The target is an ABM domain-containing protein from Rubrobacteraceae.

Target sequence: MYAVVAIFNLERAWDEEQQRTVEEQLIPTTRQVPGFVSGYWMSDPAEPRTHVLTIWDTEEQARTFIGFVQGRRPDAEKAGVSYESMTAVEVIGEAHR

Starting minibinder sequence: MSEEERRRRKREIAERLEKKNRKLEADPDDPEVMKEIIDILEEGAKVLQNSFVDGALNQAKKPGISGKTIYLIGQFFINILRQ

This is the structural model for those sequences.
Amino acid sequence: MYAVVAIFNLERAWDEEQQRTVEEQLIPTTRQVPGFVSGYWMSDPAEPRTHVLTIWDTEEQARTFIGFVQGRRPDAEKAGVSYESMTAVEVIGEAHR
Amino acid sequence: MSEEERRRRKREIAERLEKKNRKLEADPDDPEVMKEIIDILEEGAKVLQNSFVDGALNQAKKPGISGKTIYLIGQFFINILRQ
Repeated sequence: MYAVVAIFNLERAWDEEQQRTVEEQLIPTTRQVPGFVSGYWMSDPAEPRTHVLTIWDTEEQARTFIGFVQGRRPDAEKAGVSYESMTAVEVIGEAHR
Repeated sequence: MSEEERRRRKREIAERLEKKNRKLEADPDDPEVMKEIIDILEEGAKVLQNSFVDGALNQAKKPGISGKTIYLIGQFFINILRQ
């Protein structure tokens, strides 16, 4: 099981339009990528940044998803979003309540 | 394009893509099947108008792309087209 850990920088503070994009476009589309298990889309109220954690069945699926996100870069830049980092890492432990 | 026409177009593309994706799964190194799939992905991207779909298409068109990765992209398109 693999995780993708991503950090994005925003030109402007988090707002309702950006929240709507996450809920109506990013999350529903990501859930359709083969191997998606779960995810958290997180906003930093102190800085114009987002953190996204997604969990995948396999390393190949996680890295394929990274490719999808990197392929969106031109559209993201037009929307004032730049990519700081995006990393695939193995899940070596998990816990849930 | 009407909503009904869009749904019919999506079903048609998904059916064609699924057939070719099954062929690729059986023979991942078939360059003609890979090319046919990429052509269908281009059709799908125009109908879907989705930035993740565009990103996946860009990945599929990169030189040296593996048949396994194209297969995963094909499954992604099928999932989206069938919503």

All structures and binding changes described here are computational predictions, not measurements.

The first candidate, I80S, is predicted to be deleterious. Ile80, in helix 4 of the binder, rests against the target's Gln32, which the smaller, polar serine hardly reaches. The binder's Gln83 gains a hydrogen bond to that same glutamine, but this apparently does not repay the lost packing. The starting sequence remains the working design.

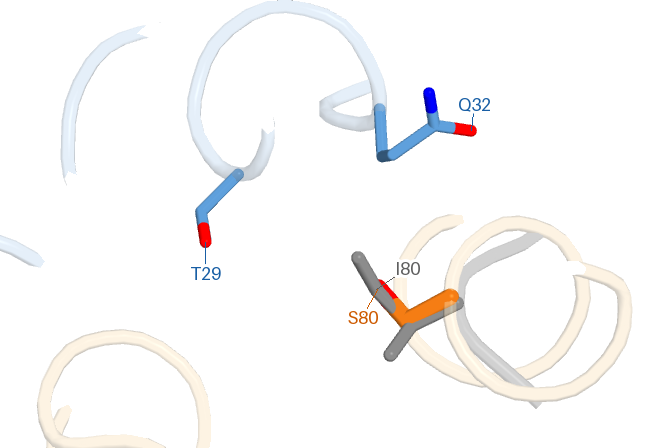
The I80S mutation beside target Thr29 and Gln32, with the old side chain in gray, the new one in orange and the target's residues in blue. Throughout, dashed lines are the polar contacts of just the one model drawn; the text counts only contacts that most of the models share.

F76I, also in helix 4, is predicted to be strongly deleterious. Phe76 lies against the target's Thr29, Gln32, Val33 and Phe68, whereas the isoleucine variant cannot be placed reliably on the target. A shorter, branched side chain probably cannot span the surface that the flat ring covers. Phe76 stays.

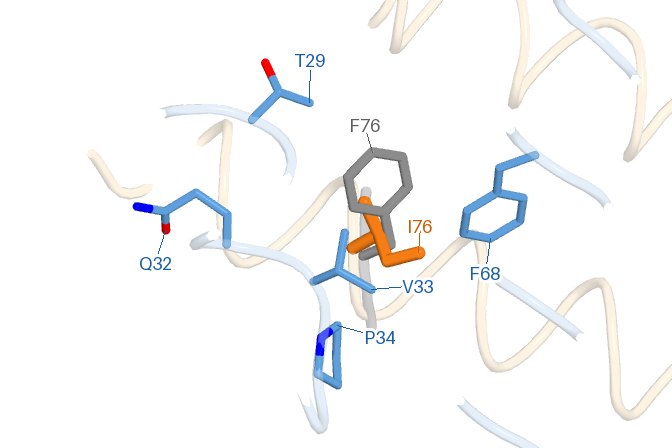
F76I, shown with target Thr29, Gln32, Val33, Pro34 and Phe68.

For L72E, the prediction is strongly deleterious. Leu72 in helix 4 contacts the target's Glu60, Gln61 and Thr64. Glutamate instead meets target Pro34 and hydrogen-bonds to Gln61. Other hydrogen bonds appear, but the binder's Gln59 loses its bond to the target backbone, and its Lys68 loses contact with Glu60. Trading nonpolar packing for a negative charge near an acidic target residue is a plausible cause, and the mutation is dropped.

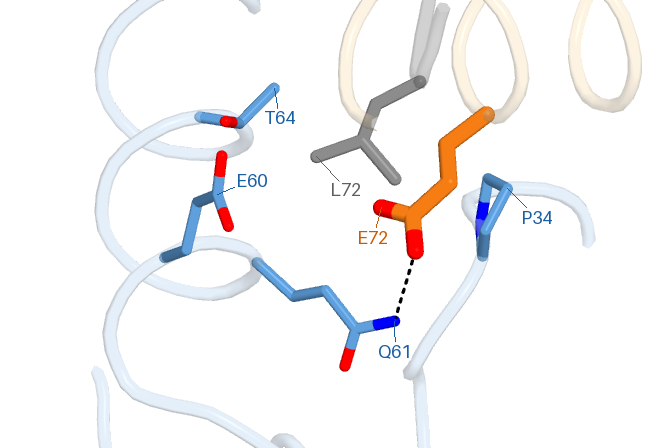
L72E among target Pro34, Glu60, Gln61 and Thr64.

Q59Y, in helix 3, is predicted to be beneficial. Gln59 lies over the target's Gly67 and Phe68 and hydrogen-bonds to the latter's backbone. Tyrosine gives up that bond but keeps the packing and extends it to target Thr64, while the binder's Asn58 settles against target Gly71. Glycine leaves a helix backbone exposed, so a broad ring may cover this spot better than a flexible amide does. This candidate becomes the working design.

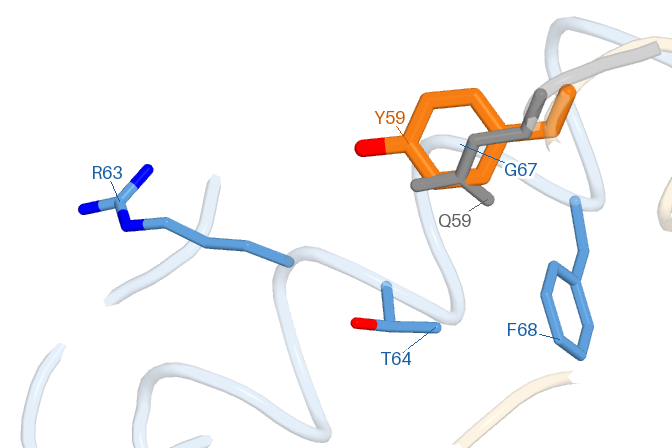
Q59Y alongside target Arg63, Thr64, Gly67 and Phe68.

The predicted effect of Q75K is neutral. Glutamine and lysine at this helix 4 position both only graze the target's Pro34, and the added charge finds no partner. The working design keeps Gln75.

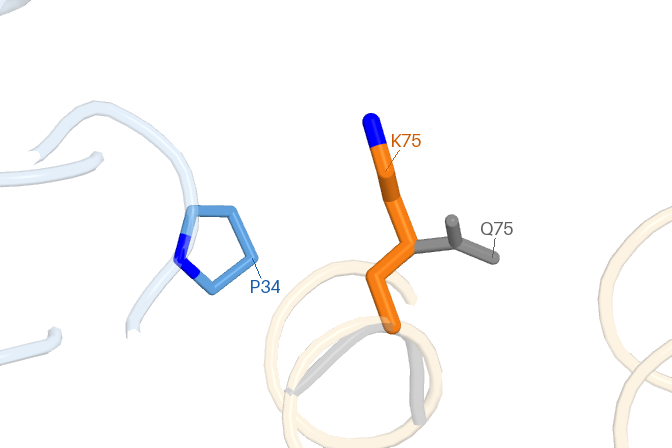
Q75K next to target Pro34.

The combination S51R/F52E/G55K/A56V, all in helix 3, is predicted to be strongly deleterious. In the working design, Ser51 hydrogen-bonds to target Arg72, and Phe52 nestles among target Leu26, Thr29, Phe65 and Arg72. Gly55 skims the target helix, and Ala56 contacts target Phe68. The variant has no dependable bound arrangement to inspect. Putting a charge in a largely nonpolar site and enlarging small interface residues could both hurt, but their effects cannot be separated here. None is kept.

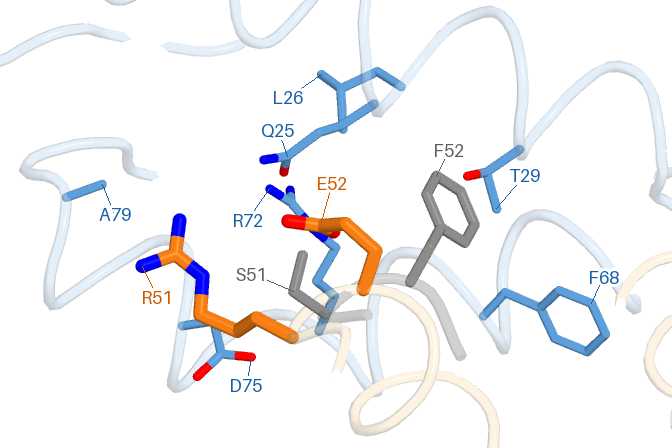
F52E and S51R laid onto the earlier design's pose, with target residues including Leu26, Thr29, Phe68, Arg72 and Asp75.

A56L, made alone, is predicted to be strongly deleterious. The methyl group of Ala56 sits directly against the target's Phe68, and with leucine there the complex is no longer modelled with confidence. The likely problem is room: a nonpolar side chain can suit an aromatic neighbor chemically and still be too large to let the helices meet. Alanine is retained.

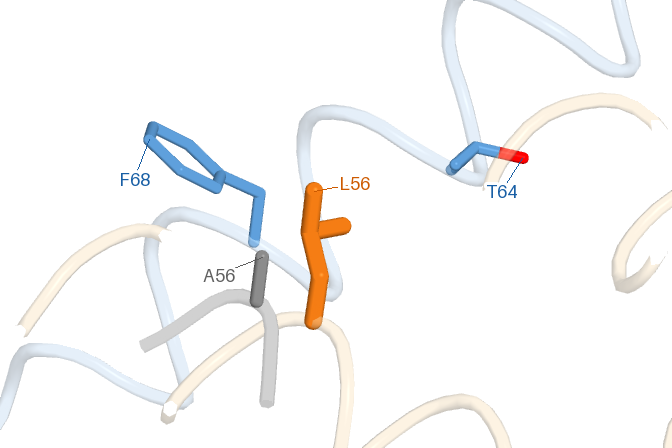
A56L with target Thr64 and Phe68.

Next comes L72M, which is predicted to be deleterious. Methionine preserves leucine's contacts with target Gln61 and Thr64 but loses the one with Glu60, although the binder's Phe52 picks up target Val69. Together with the glutamate result, this suggests that the site favors leucine's compact, branched shape as well as its nonpolar character. Leu72 stays.

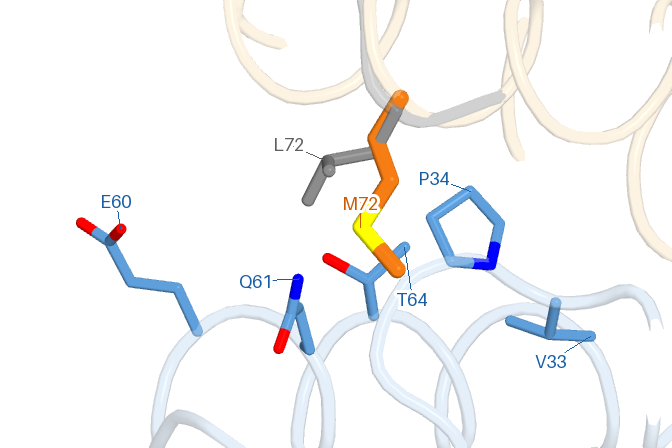
L72M surrounded by target Val33, Pro34, Glu60, Gln61 and Thr64.

F52L is predicted to be beneficial. Phe52 in helix 3 contacts the target's Leu26, Thr29, Phe65 and Arg72, while leucine touches Thr29, Thr30, Phe65 and Phe68. Next door, the binder's Ser51 gains hydrogen bonds to target Gln25 and Asp75, and its Asn50 comes to rest on target Thr29. The benefit may come from how this end of the helix settles in the present sequence, more than from leucine's own contacts. Leu52 joins Tyr59 in the working design.

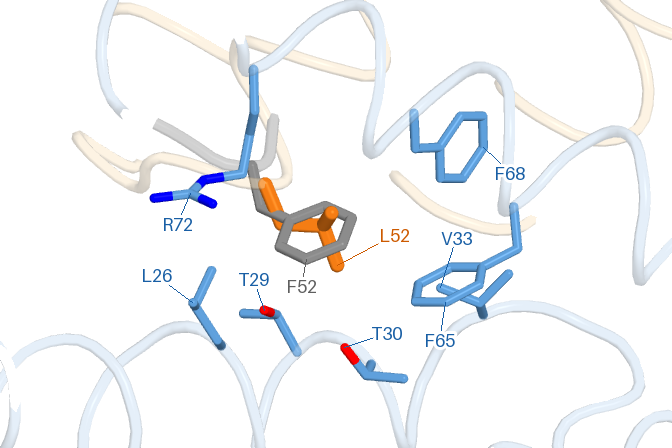
F52L amid target Leu26, Thr29, Thr30, Val33, Phe65, Phe68 and Arg72.

With K68N, the prediction is neutral. The binder's Lys68, in helix 4, forms a salt bridge with the target's Glu60, which the shorter, uncharged asparagine scarcely reaches. The backbone hydrogen bond between binder Ser51 and target Gln25 also disappears. Neither seems essential, perhaps because water competes well for polar groups at the edge of an interface. The working design is unchanged.

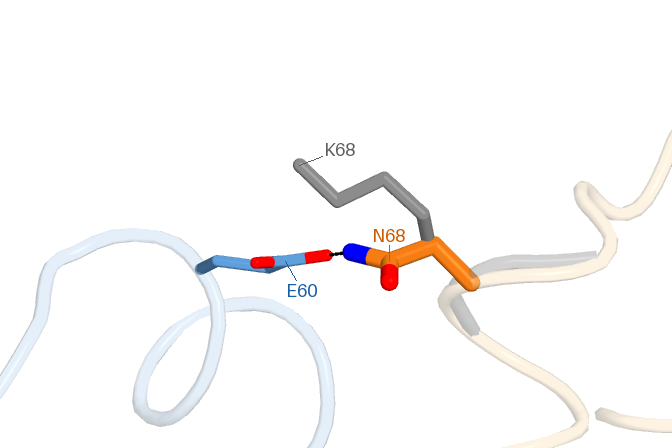
K68N opposite target Glu60.

The candidate V47I/Q49E/I73T/I80M is predicted to be beneficial. Position 47 in helix 2 has no lasting contact with the target before or after, and loop position 49 loses a faint one with target Gln25. In helix 4, Thr73 meets target Phe68 and Met80 meets target Thr29 and Gln32, just as the isoleucines did. Elsewhere, the binder's Leu52 shifts from target Thr30 and Phe65 to Val69 and Arg72, and its Leu72 regains target Gln61. These contacts offer no clear explanation, and no single mutation can take the credit. All four enter the working design.

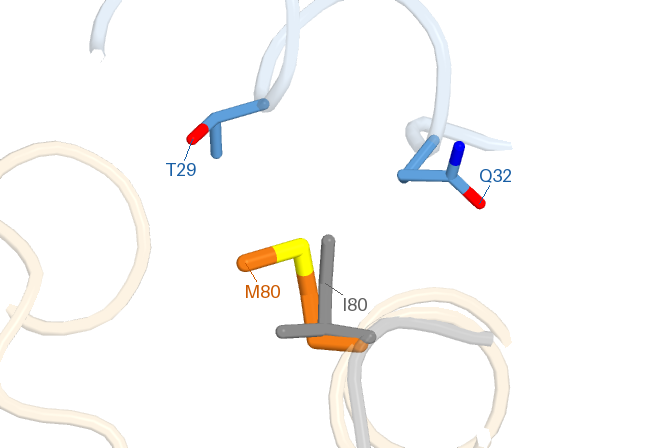
I80M beside target Thr29 and Gln32.

N79S is predicted to be neutral. Asn79 in helix 4 hydrogen-bonds to the backbone of the target's Gln32, while serine only brushes that residue. The bond therefore appears to add little, and the working design keeps asparagine.

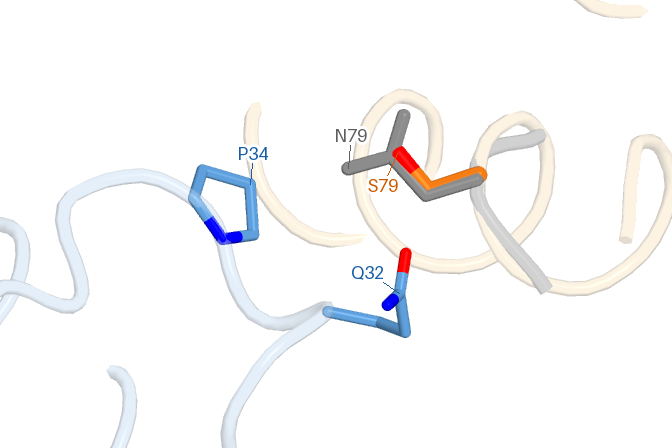
N79S near target Gln32 and Pro34.

Q75M gives a neutral prediction. Methionine leans on the target's Pro34, as glutamine now does. With lysine also tolerated, this position seems to have little preference among long side chains. Gln75 remains.

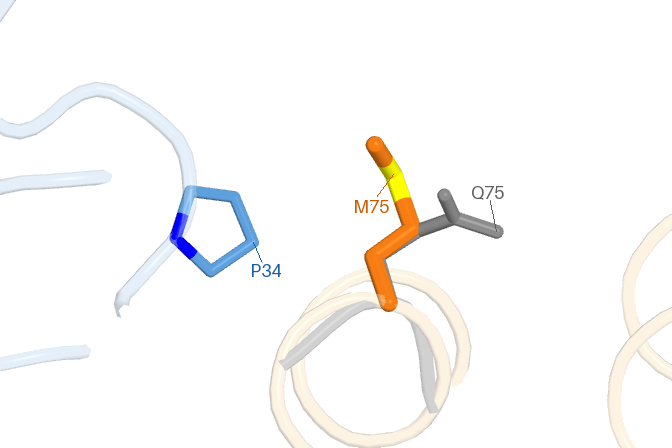
Q75M with target Pro34.

Taken together, Y59K/K68M/T73D/M80D are predicted to be strongly deleterious. Beforehand, the binder's Tyr59 and Thr73 both touch target Phe68, its Lys68 touches target Glu60, and its Met80 lies on target Thr29 and Gln32. Afterward, the binder's placement is too uncertain to describe. Charged groups are costly to strip of water, so introducing them at packing positions is a reasonable suspect, though the blame cannot be assigned to any one mutation. The set is discarded.

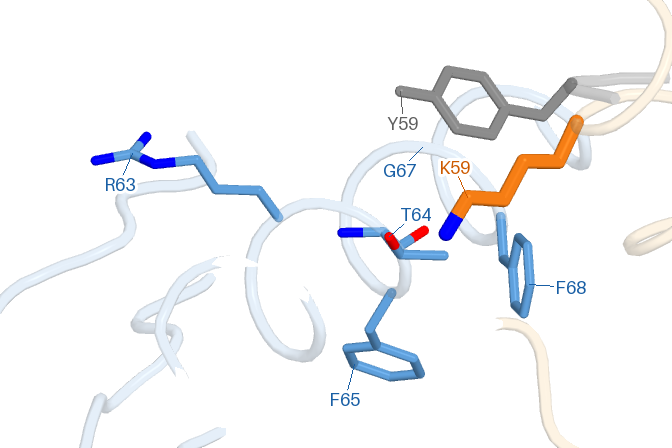
Y59K laid onto the earlier design's pose, with target Arg63, Thr64, Phe65, Gly67 and Phe68.

N50H/G55A/Q75D/M80L is predicted to be strongly deleterious. His50 in the loop keeps the hydrogen bond to target Thr29, and the binder's Asp75 and Leu80 keep their predecessors' partners. Where Gly55 only skimmed the surface, alanine presses on target Gly71 and Arg72. Meanwhile, binder Ser51 loses its bond to target Asp75, and binder Leu52 loses target Val69. The added methyl group may hold helix 3 away from the target, but no candidate tests G55A alone. The working design stands.

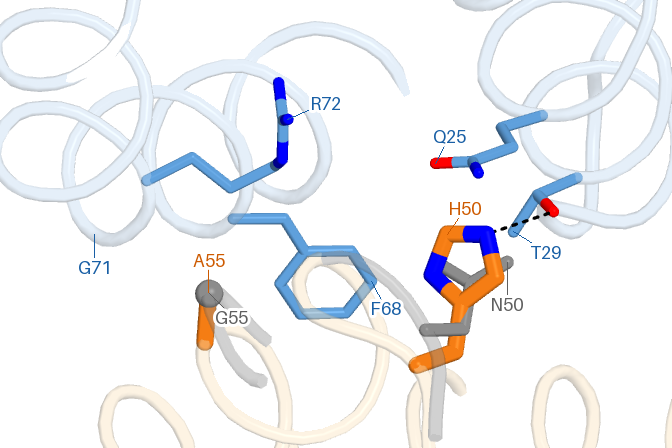
G55A and N50H with target Gln25, Thr29, Phe68, Gly71 and Arg72.

For K23R/P31E/K35E/L41F, the predicted effect is neutral. These positions lie in binder helices 1 and 2, and neither the old nor the new residues engage the target consistently. That probably explains why even a charge reversal makes little difference. The mutations are not carried forward.

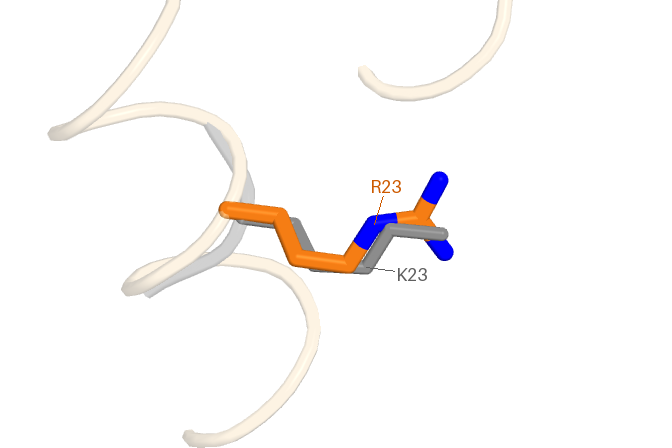
K23R, with no target residue close enough to be drawn.

The reversion L52F is predicted to be neutral. Phenylalanine keeps leucine's contacts with target Thr29, Phe68, Val69 and Arg72 and adds Phe65, while binder Ser51 loses its hydrogen bond to target Asp75. The gain and loss may offset each other. Leucine was favored before V47I/Q49E/I73T/I80M arrived, so its advantage seems to depend on the surrounding sequence. Leu52 is retained.

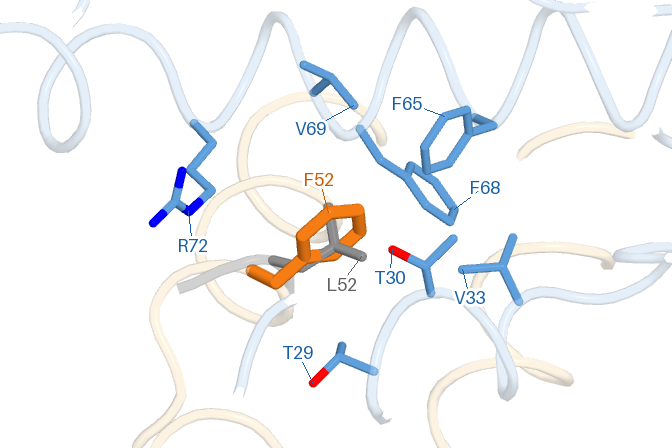
L52F among target residues including Thr29, Phe65, Phe68, Val69 and Arg72.

N50L is predicted to be neutral. Leucine in this loop cannot make asparagine's hydrogen bond to target Thr29, but it still lies against that residue and also reaches Gln25. Binder Ser51 regains its backbone bond with target Gln25, and binder Leu52 adds target Thr30 and Phe65. The new contacts appear to compensate for the lost bond without improving on it, and Asn50 stays.

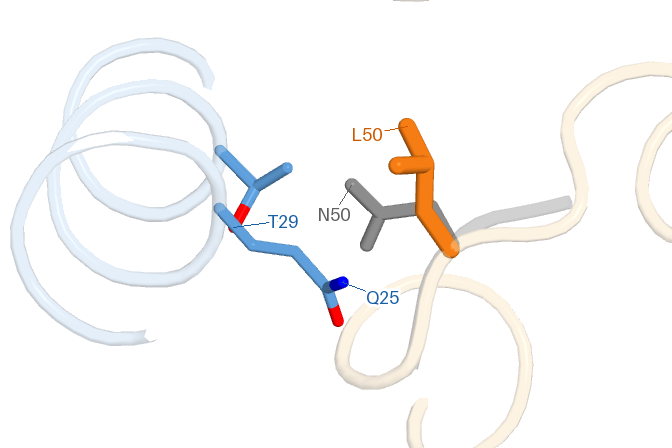
N50L beside target Gln25 and Thr29.

The best design overall carries V47I/Q49E/F52L/Q59Y/I73T/I80M. It is predicted to bind far better than the starting sequence, and its interface is modelled with confidence.

Final sequence: MSEEERRRRKREIAERLEKKNRKLEADPDDPEVMKEIIDILEEGAKILENSLVDGALNYAKKPGISGKTIYLTGQFFINMLRQ

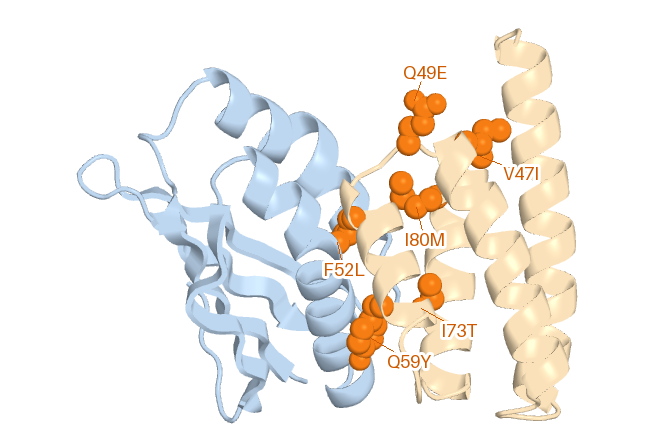
The whole final complex, with the target in pale blue, the binder in pale orange and the side chains that differ from the start as orange spheres.

Against this target, the predictions favor close, mostly uncharged packing from binder helices 3 and 4, centered on the target's Phe68 and the stretch from Thr29 to Pro34. In helix 3, that means leucine or phenylalanine at 52, a small alanine at 56, and tyrosine at 59 to cover target Gly67 and Phe68. Glycine at 55 is the cautious choice, although it was only replaced alongside other mutations. In helix 4, the predictions favor leucine at 72, the phenylalanine ring at 76, and a sizable nonpolar residue such as isoleucine or methionine at 80. Either isoleucine or threonine at 73 can meet target Phe68.

The surrounding polar contacts look more negotiable. The binder's Asn50, Lys68, Gln75 and Asn79 each accept a substitution with little predicted change, as do the tested positions in helices 1 and 2. Its Ser51 and Asn58 also hydrogen-bond to the target, but their individual worth is untested.

The predictions argue against adding bulk at binder position 56, removing the ring at 76, shrinking 80 to serine, or exchanging Leu72 for glutamate or methionine. They also disfavor combinations that put charges at packing positions such as 52, 59, 73 and 80, where a well-fitting, uncharged side chain is the safer choice.